# Tuning an antibody Fv against PqqD

The target is coenzyme PQQ synthesis protein D (PqqD) from Pseudonocardiaceae.

Target sequence: MTLRPRTQVSMTRAEDGMVVLDERTGRYWQLNSTAAYVLERLTAGDTADQIAERIAASAGVDVADVRSDVDVFVGHLRSADLIAG

Starting Fv, each chain numbered sequentially: VH: EVQLVESGGDLVKPGGSLKLSCAASRFWFFVYDMSWVRQTPDKRLEWVATINFQGRETYYPDSVKGRFTISRDNAKNTLYLQMSSLRSEDTAMYYCARLLEGYMEYWGQGTSVTVSS VL: DVVMTQTPLSLPVSLGDQASISCRSSQSLVDSDGDNMLHWYLQKPGQSPKVLMYKASNRASGVSDRFSGSGSGTDFTLKISRVEAEDLGVYFCSQSVQFPFTFGAGTKLELK

The two are predicted to dock like this:
Amino acid sequence: MTLRPRTQVSMTRAEDGMVVLDERTGRYWQLNSTAAYVLERLTAGDTADQIAERIAASAGVDVADVRSDVDVFVGHLRSADLIAG
Amino acid sequence: EVQLVESGGDLVKPGGSLKLSCAASRFWFFVYDMSWVRQTPDKRLEWVATINFQGRETYYPDSVKGRFTISRDNAKNTLYLQMSSLRSEDTAMYYCARLLEGYMEYWGQGTSVTVSS
Amino acid sequence: DVVMTQTPLSLPVSLGDQASISCRSSQSLVDSDGDNMLHWYLQKPGQSPKVLMYKASNRASGVSDRFSGSGSGTDFTLKISRVEAEDLGVYFCSQSVQFPFTFGAGTKLELK
Repeated sequence: MTLRPRTQVSMTRAEDGMVVLDERTGRYWQLNSTAAYVLERLTAGDTADQIAERIAASAGVDVADVRSDVDVFVGHLRSADLIAG
Repeated sequence: EVQLVESGGDLVKPGGSLKLSCAASRFWFFVYDMSWVRQTPDKRLEWVATINFQGRETYYPDSVKGRFTISRDNAKNTLYLQMSSLRSEDTAMYYCARLLEGYMEYWGQGTSVTVSS
Repeated sequence: DVVMTQTPLSLPVSLGDQASISCRSSQSLVDSDGDNMLHWYLQKPGQSPKVLMYKASNRASGVSDRFSGSGSGTDFTLKISRVEAEDLGVYFCSQSVQFPFTFGAGTKLELK
């Protein structure tokens, strides 16, 4: 099962990341570059494990710590009904 | 390796104001809800404020509501507590904490606030 | 507000003893998902509190399996199977089922 944005959610690149707009409610989310990368990789079908491994390797940090942060972020997106899956 | 470092504690007079900071590092600050918790001289713990990860929802107990404001700057990885109309009962060690699923998963070392004439 | 009552307030032990600490709440701590939103923290001398157990029975990362938590609803227990010097300090229970979050008064685990 692959996470993907709902059709009423728009994503717009900004200088330091991304703006995610929930077109149903007018609420918006400002994502930094890291969050934007995670969201884009999730919508492209990458798993949380794959994303965490790539970020941890690039940053030289523990994969488990990155995975914990990724899981919290994904949980927020689901709770706000910004992604389906 | 999570790191939380509070600062800004001081001796202030009743009615005064003070702003506390908590510098966060070695985790993605922007995804976590955060709290302030204080420990009074009798060693009791009292929850003071919570802010959601976006900084848009805030919660306070009646004891500080209207006097304290929690805020955050996710670009600077910093949590704040603006305190005003300080009273002697606000004397405490103030801790910032990272919330996970409703519990204070990591705590800082604390910053001391003393409200005294 | 949810009142949290810890007993005993002081628990003198010898190293190697079993220890048991009780936490009772004035209301059920079961949330809408069925979880018991009762957490345990340990504050060792001179240190800030650290999470020990969450949601009644789950050990935090790095916590010895000598610690176990049990209970549901309004009555909860923390047990230490064999007390070690590193376990000495003040144990707090807390609830996060509703605002305001509240803490018990603490149980000081200390040498006889």

Nothing here is measured: all structures and outcomes are computed predictions.

## The aromatic residues of heavy CDR1 and CDR2

The first candidate, heavy Trp28Phe with Phe53Pro, ranks lower than the starting design. Heavy Phe28 keeps the tryptophan's contacts with target Thr34, Val38, Ile55, Val66, Asp69 and Val70, a largely nonpolar helical patch, and heavy Phe30 gains target Phe73. Heavy Phe53 lies against target Trp29 and His76, whereas proline only grazes His76, so losing that ring is the likelier cost.

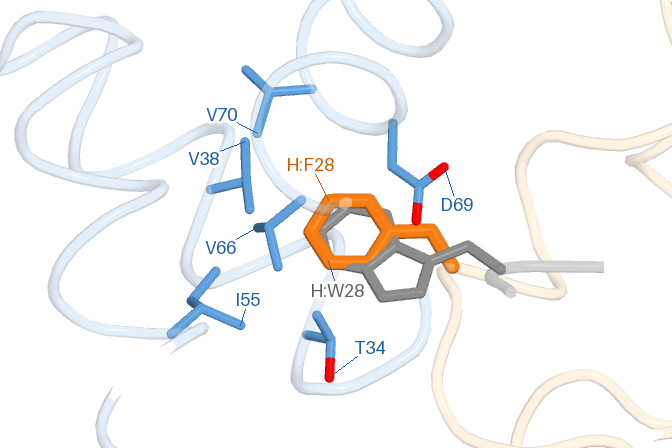
Heavy Trp28Phe near target Val38, Ile55 and Val70, with the old side chain gray, the new one orange and target residues blue. These views use one predicted model apiece and draw its polar contacts as dashes; the description keeps to bonds found in a majority of the models.

Heavy Tyr32Thr with Phe53Leu scores far below the starting design. The mutations remove the tyrosine that hydrogen-bonds to target Asp69 and leans on Val72, along with the ring facing target Trp29 and His76. The model cannot place this candidate reliably, and either loss could be responsible.

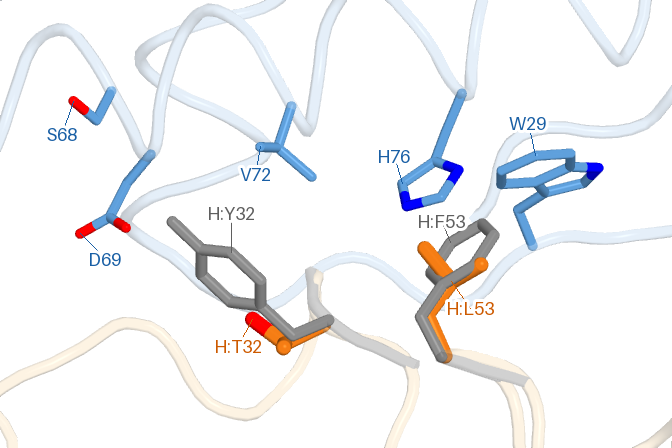
Heavy Tyr32Thr and Phe53Leu, laid onto the earlier pose, near target Trp29, Asp69, Val72 and His76.

Heavy Trp28Phe with Tyr103His ranks higher and becomes the best design so far. Heavy Phe28 again covers the helical patch and keeps the backbone hydrogen bond to target Asp69, while neither residue at heavy 103 contacts PqqD steadily. Elsewhere, heavy Arg26 meets target Val61, heavy Phe30 reaches target Phe73, and heavy Arg98 forms a salt bridge with target Asp69. The loops may settle differently, but neither mutation can take sole credit.

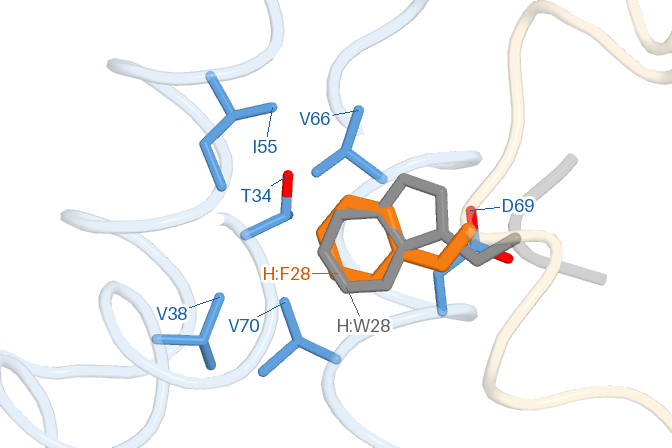
Heavy Trp28Phe among target Thr34, Val38, Ile55, Val66, Asp69 and Val70.

On this new background, heavy Arg26Pro with Phe27Glu is strongly disfavored by the calculation. Proline gives up the arginine's contact with target Val61, and heavy 27 trades a faint touch on target Asp69 for faint ones on Asn32 and Ala59. Heavy Phe28 also loses its backbone hydrogen bond, and heavy Phe30 leaves target Thr34, suggesting a distorted loop.

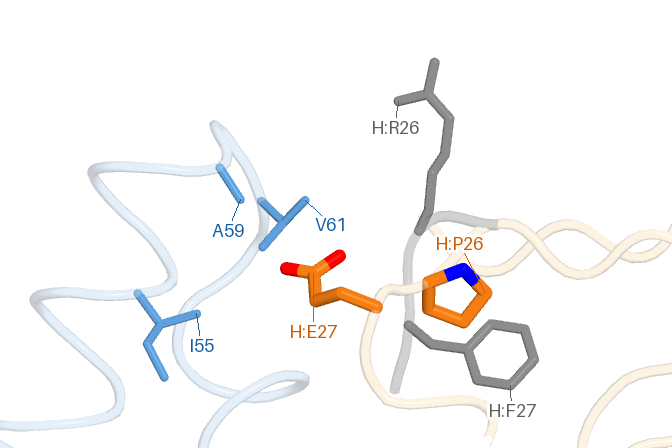
Heavy Arg26Pro and Phe27Glu near target Ile55, Ala59 and Val61, with the old binder laid onto the new pose.

Heavy Phe30Arg with Phe53Tyr ranks far lower than the best design so far and yields no dependable pose. Heavy Phe30 sits against target Asn32, Thr34, Ala35 and Phe73, none of which offers arginine a countercharge. The hydroxyl added at heavy 53 might also fit poorly beside target Trp29 and His76.

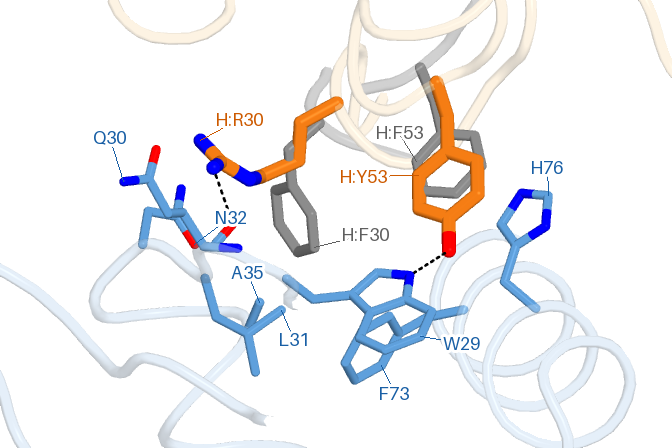
Heavy Phe30Arg and Phe53Tyr near target Trp29, Asn32, Ala35, Phe73 and His76.

## Heavy CDR3 and the edge of the interface

Heavy Leu100Ser with Met104Leu scores above the best design so far, and both mutations are carried forward. Heavy Leu100 only brushes target Val72, and serine has no lasting contact; heavy 104 has none before or after. The salt bridge from heavy Arg98 to target Asp69 disappears. The contacts do not explain this gain.

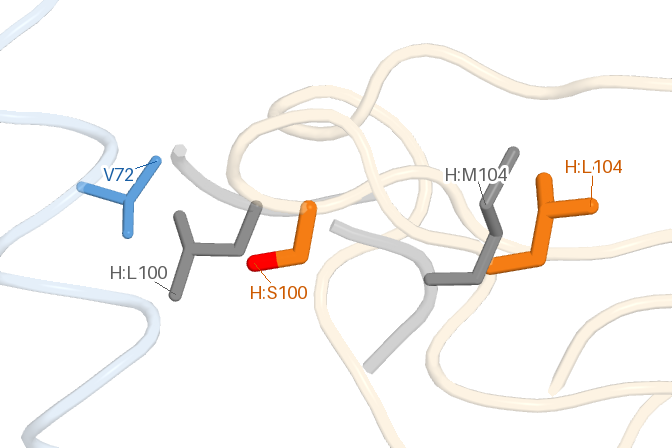
Heavy Leu100Ser and Met104Leu with target Val72.

Heavy Asn52Asp with light Val30Leu ranks about level with the best design so far and is not kept. Neither position, in heavy CDR2 or light CDR1, engages PqqD consistently before or after, which fits the neutral result.

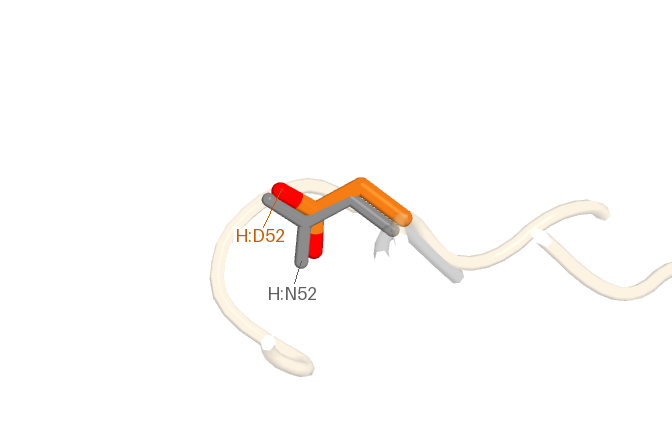
Heavy Asn52Asp, with no target residue close enough to be drawn.

## Heavy CDR1 against the target helices

Heavy Phe28Asn with Tyr32Phe scores far below the best design so far, and its placement is uncertain. Asparagine puts a small polar amide where a ring covers target Val38, Ile55, Val66 and Val70. At heavy 32, phenylalanine lacks the hydroxyl that presumably supplies the hydrogen bond to target Asp69. Both changes could hurt.

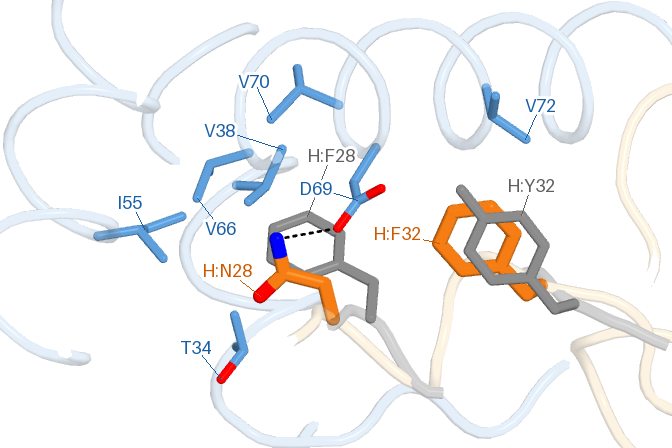
Heavy Phe28Asn and Tyr32Phe near target Val38, Ile55, Asp69 and Val72.

For heavy Val31His with Phe53Tyr, the ranking is far lower, and no reliable pose emerges. Heavy Val31 nestles against target Val72, Phe73 and His76, with a backbone hydrogen bond to His76, and a larger, polar ring may not fit there. Heavy Phe53 also touches target His76, so its replacement may share the blame.

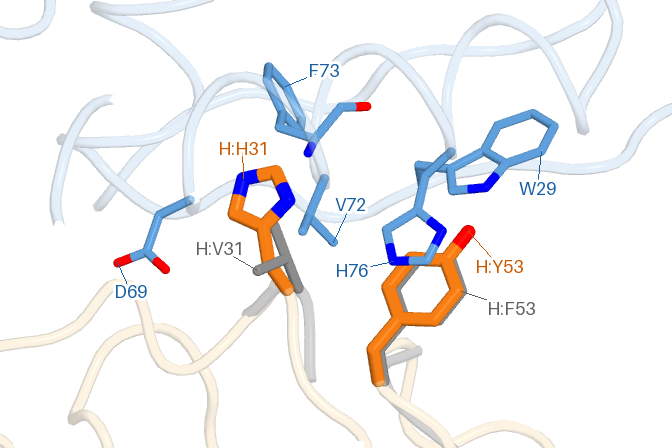
Heavy Val31His and Phe53Tyr, laid onto the earlier pose, near target Trp29, Val72, Phe73 and His76.

Heavy Phe28Trp with Val31Ile is heavily disfavored, leaving the model unsure where the antibody sits. Tryptophan occupies the helical patch in the starting design, so suspicion falls on isoleucine's extra carbon beside target Val72, Phe73 and His76. Enlarging both residues together could also be the problem.

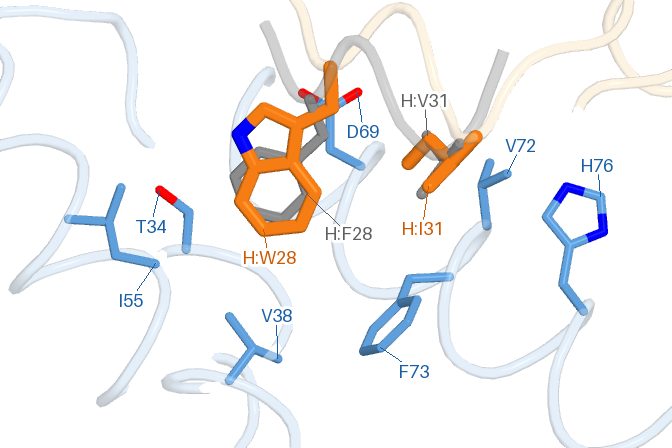
Heavy Phe28Trp and Val31Ile near target Val38, Ile55, Val72, Phe73 and His76.

Heavy Phe27Lys with Phe28Lys ranks far lower than the best design so far. Heavy Phe27 only skims target Asp69, but heavy Phe28 covers the helical patch, where burying a charged amine would probably be costly. The predicted complex is too uncertain to assign the lysines any contacts.

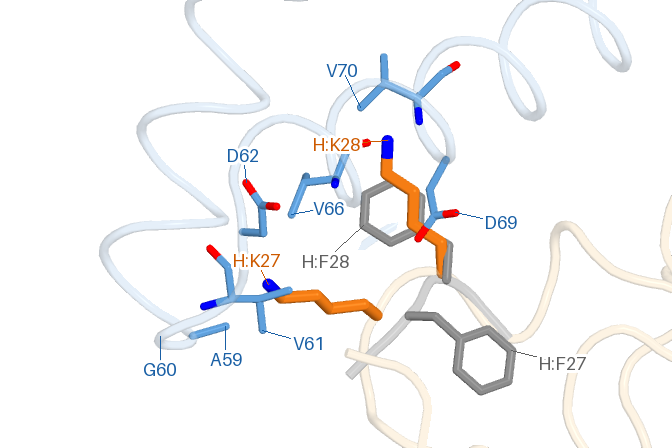
Heavy Phe27Lys and Phe28Lys, laid onto the earlier pose, near target Val61, Asp62, Val66 and Asp69.

Heavy Phe30Tyr with Arg98Tyr scores far below the best design so far, without a trustworthy pose. One mutation adds a hydroxyl to the ring beside target Asn32, Thr34, Ala35 and Phe73, where room may be short. The other removes a positive charge that now only just reaches target Asp69. Their effects cannot be separated.

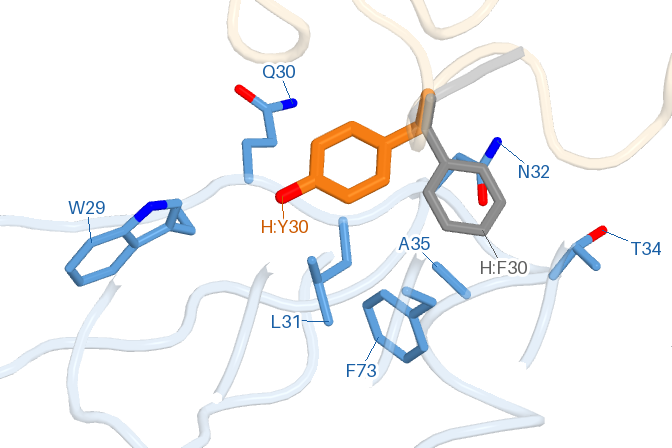
Heavy Phe30Tyr near target Asn32, Thr34, Ala35 and Phe73.

## Around target His76

The pairing of heavy Phe53His and Gln54Phe is strongly disfavored by the calculation. Heavy 53 still touches target His76, and heavy 54 still rests on target Trp29, but heavy Val31 loses its packing against target His76. That hints at a local shift, though it hardly explains so large a drop.

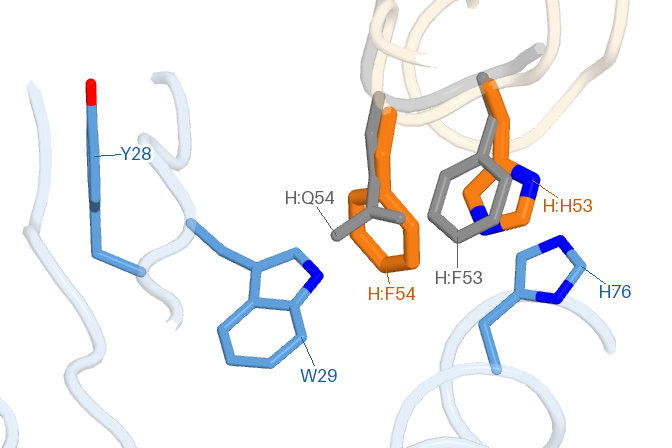
Heavy Phe53His and Gln54Phe with target Tyr28, Trp29 and His76.

Heavy Val31Ile with Leu104Phe ranks far lower. Isoleucine keeps the valine's contacts and adds target Asp69, while heavy 104 still has no steady partner on PqqD. Heavy framework residue Asn74 loses its backbone hydrogen bond to target Asn32. Both candidates carrying heavy Ile31 fare badly, which suggests a tight site, although each has a second mutation.

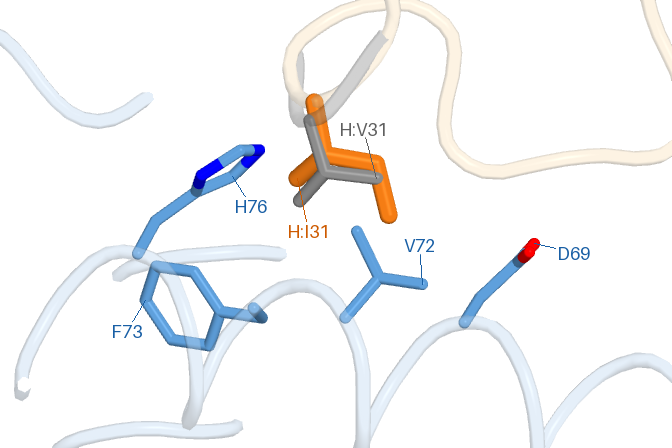
Heavy Val31Ile with target Asp69, Val72, Phe73 and His76.

## The helical patch and the neighboring strand

Heavy Phe28Ile with light Phe99Tyr scores far below the best design so far and cannot be positioned with confidence. Light Phe99 has no stable target contact, making the heavy mutation the likelier cause. The helical patch may need a broad, flat ring, which isoleucine cannot supply despite being hydrophobic.

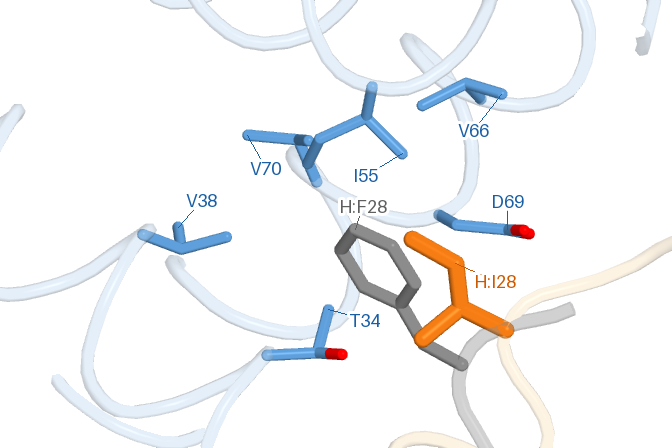
Heavy Phe28Ile among target Thr34, Val38, Ile55, Val66, Asp69 and Val70.

Heavy Phe30Val with Glu105His is favored by the calculation, and both mutations are kept. Where heavy Phe30 touches target Asn32, Thr34, Ala35 and Phe73, valine lies against Leu31 and Asn32 and makes a backbone hydrogen bond to target Trp29. Heavy Val31 gains target Trp29, and heavy Arg56 gains target Arg27. Heavy Asn74 exchanges its hydrogen bond to target Asn32 for one to the backbone of Gln30. The small, strand-favoring valine plausibly lets the loop approach the target strand. Heavy 105 makes no steady contact in either form, but its lost negative charge may contribute.

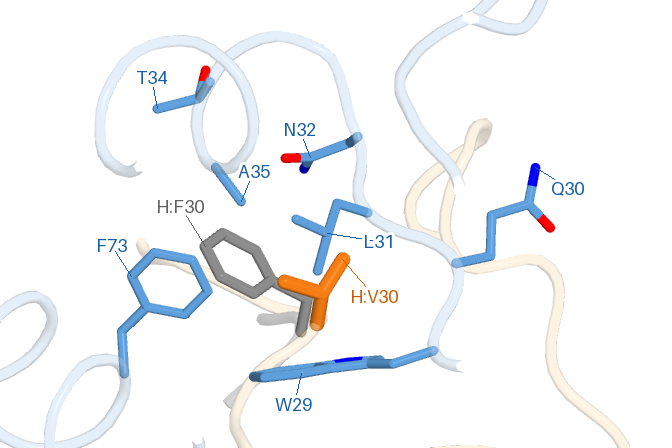
Heavy Phe30Val near target Trp29, Gln30, Leu31, Asn32 and Phe73.

## The whole interface

The best design overall ranks far higher than the start and has a confidently predicted interface. It carries heavy Trp28Phe, Phe30Val, Leu100Ser, Tyr103His, Met104Leu and Glu105His, with the light chain unchanged.

Final sequence: VH: EVQLVESGGDLVKPGGSLKLSCAASRFFFVVYDMSWVRQTPDKRLEWVATINFQGRETYYPDSVKGRFTISRDNAKNTLYLQMSSLRSEDTAMYYCARLSEGHLHYWGQGTSVTVSS VL: DVVMTQTPLSLPVSLGDQASISCRSSQSLVDSDGDNMLHWYLQKPGQSPKVLMYKASNRASGVSDRFSGSGSGTDFTLKISRVEAEDLGVYFCSQSVQFPFTFGAGTKLELK

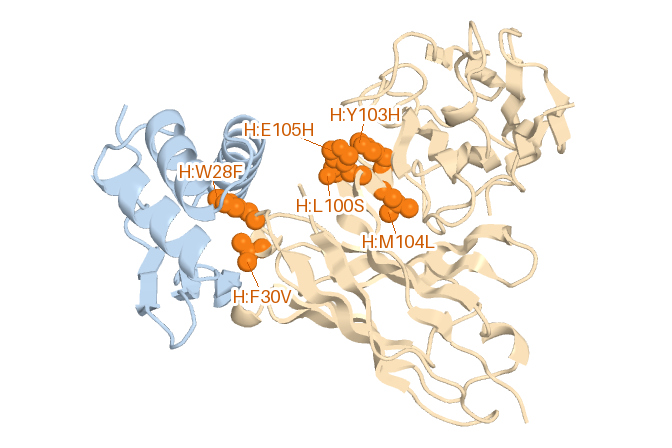
The final complex, with the target pale blue, the binder pale orange and side chains that differ from the start as orange spheres.

The predictions favor an interface led by heavy CDR1. They prefer an aromatic ring at heavy 28, phenylalanine in the best design, over target Val38, Ile55, Val66 and Val70. Valine suits heavy 30, beside the target strand, and heavy 31, against target Trp29, Val72, Phe73 and His76. Heavy Tyr32 supplies a hydrogen bond to target Asp69.

In heavy CDR2, the favored designs retain Phe53 and Gln54 by target Trp29 and His76. Heavy Arg26, Asn74 and Asn77 add hydrogen bonds in the final model. Every gain includes a heavy CDR3 mutation with little or no target contact, so that loop is worth varying even though its role is unexplained.

The calculation disfavors candidates with polar, charged or aliphatic residues at heavy 28, arginine or tyrosine at heavy 30, or larger residues at heavy 31. It also disfavors those that replace heavy Arg26, Phe27, Tyr32 or Phe53. Because the mutations come in pairs, each of these single-position preferences remains an inference.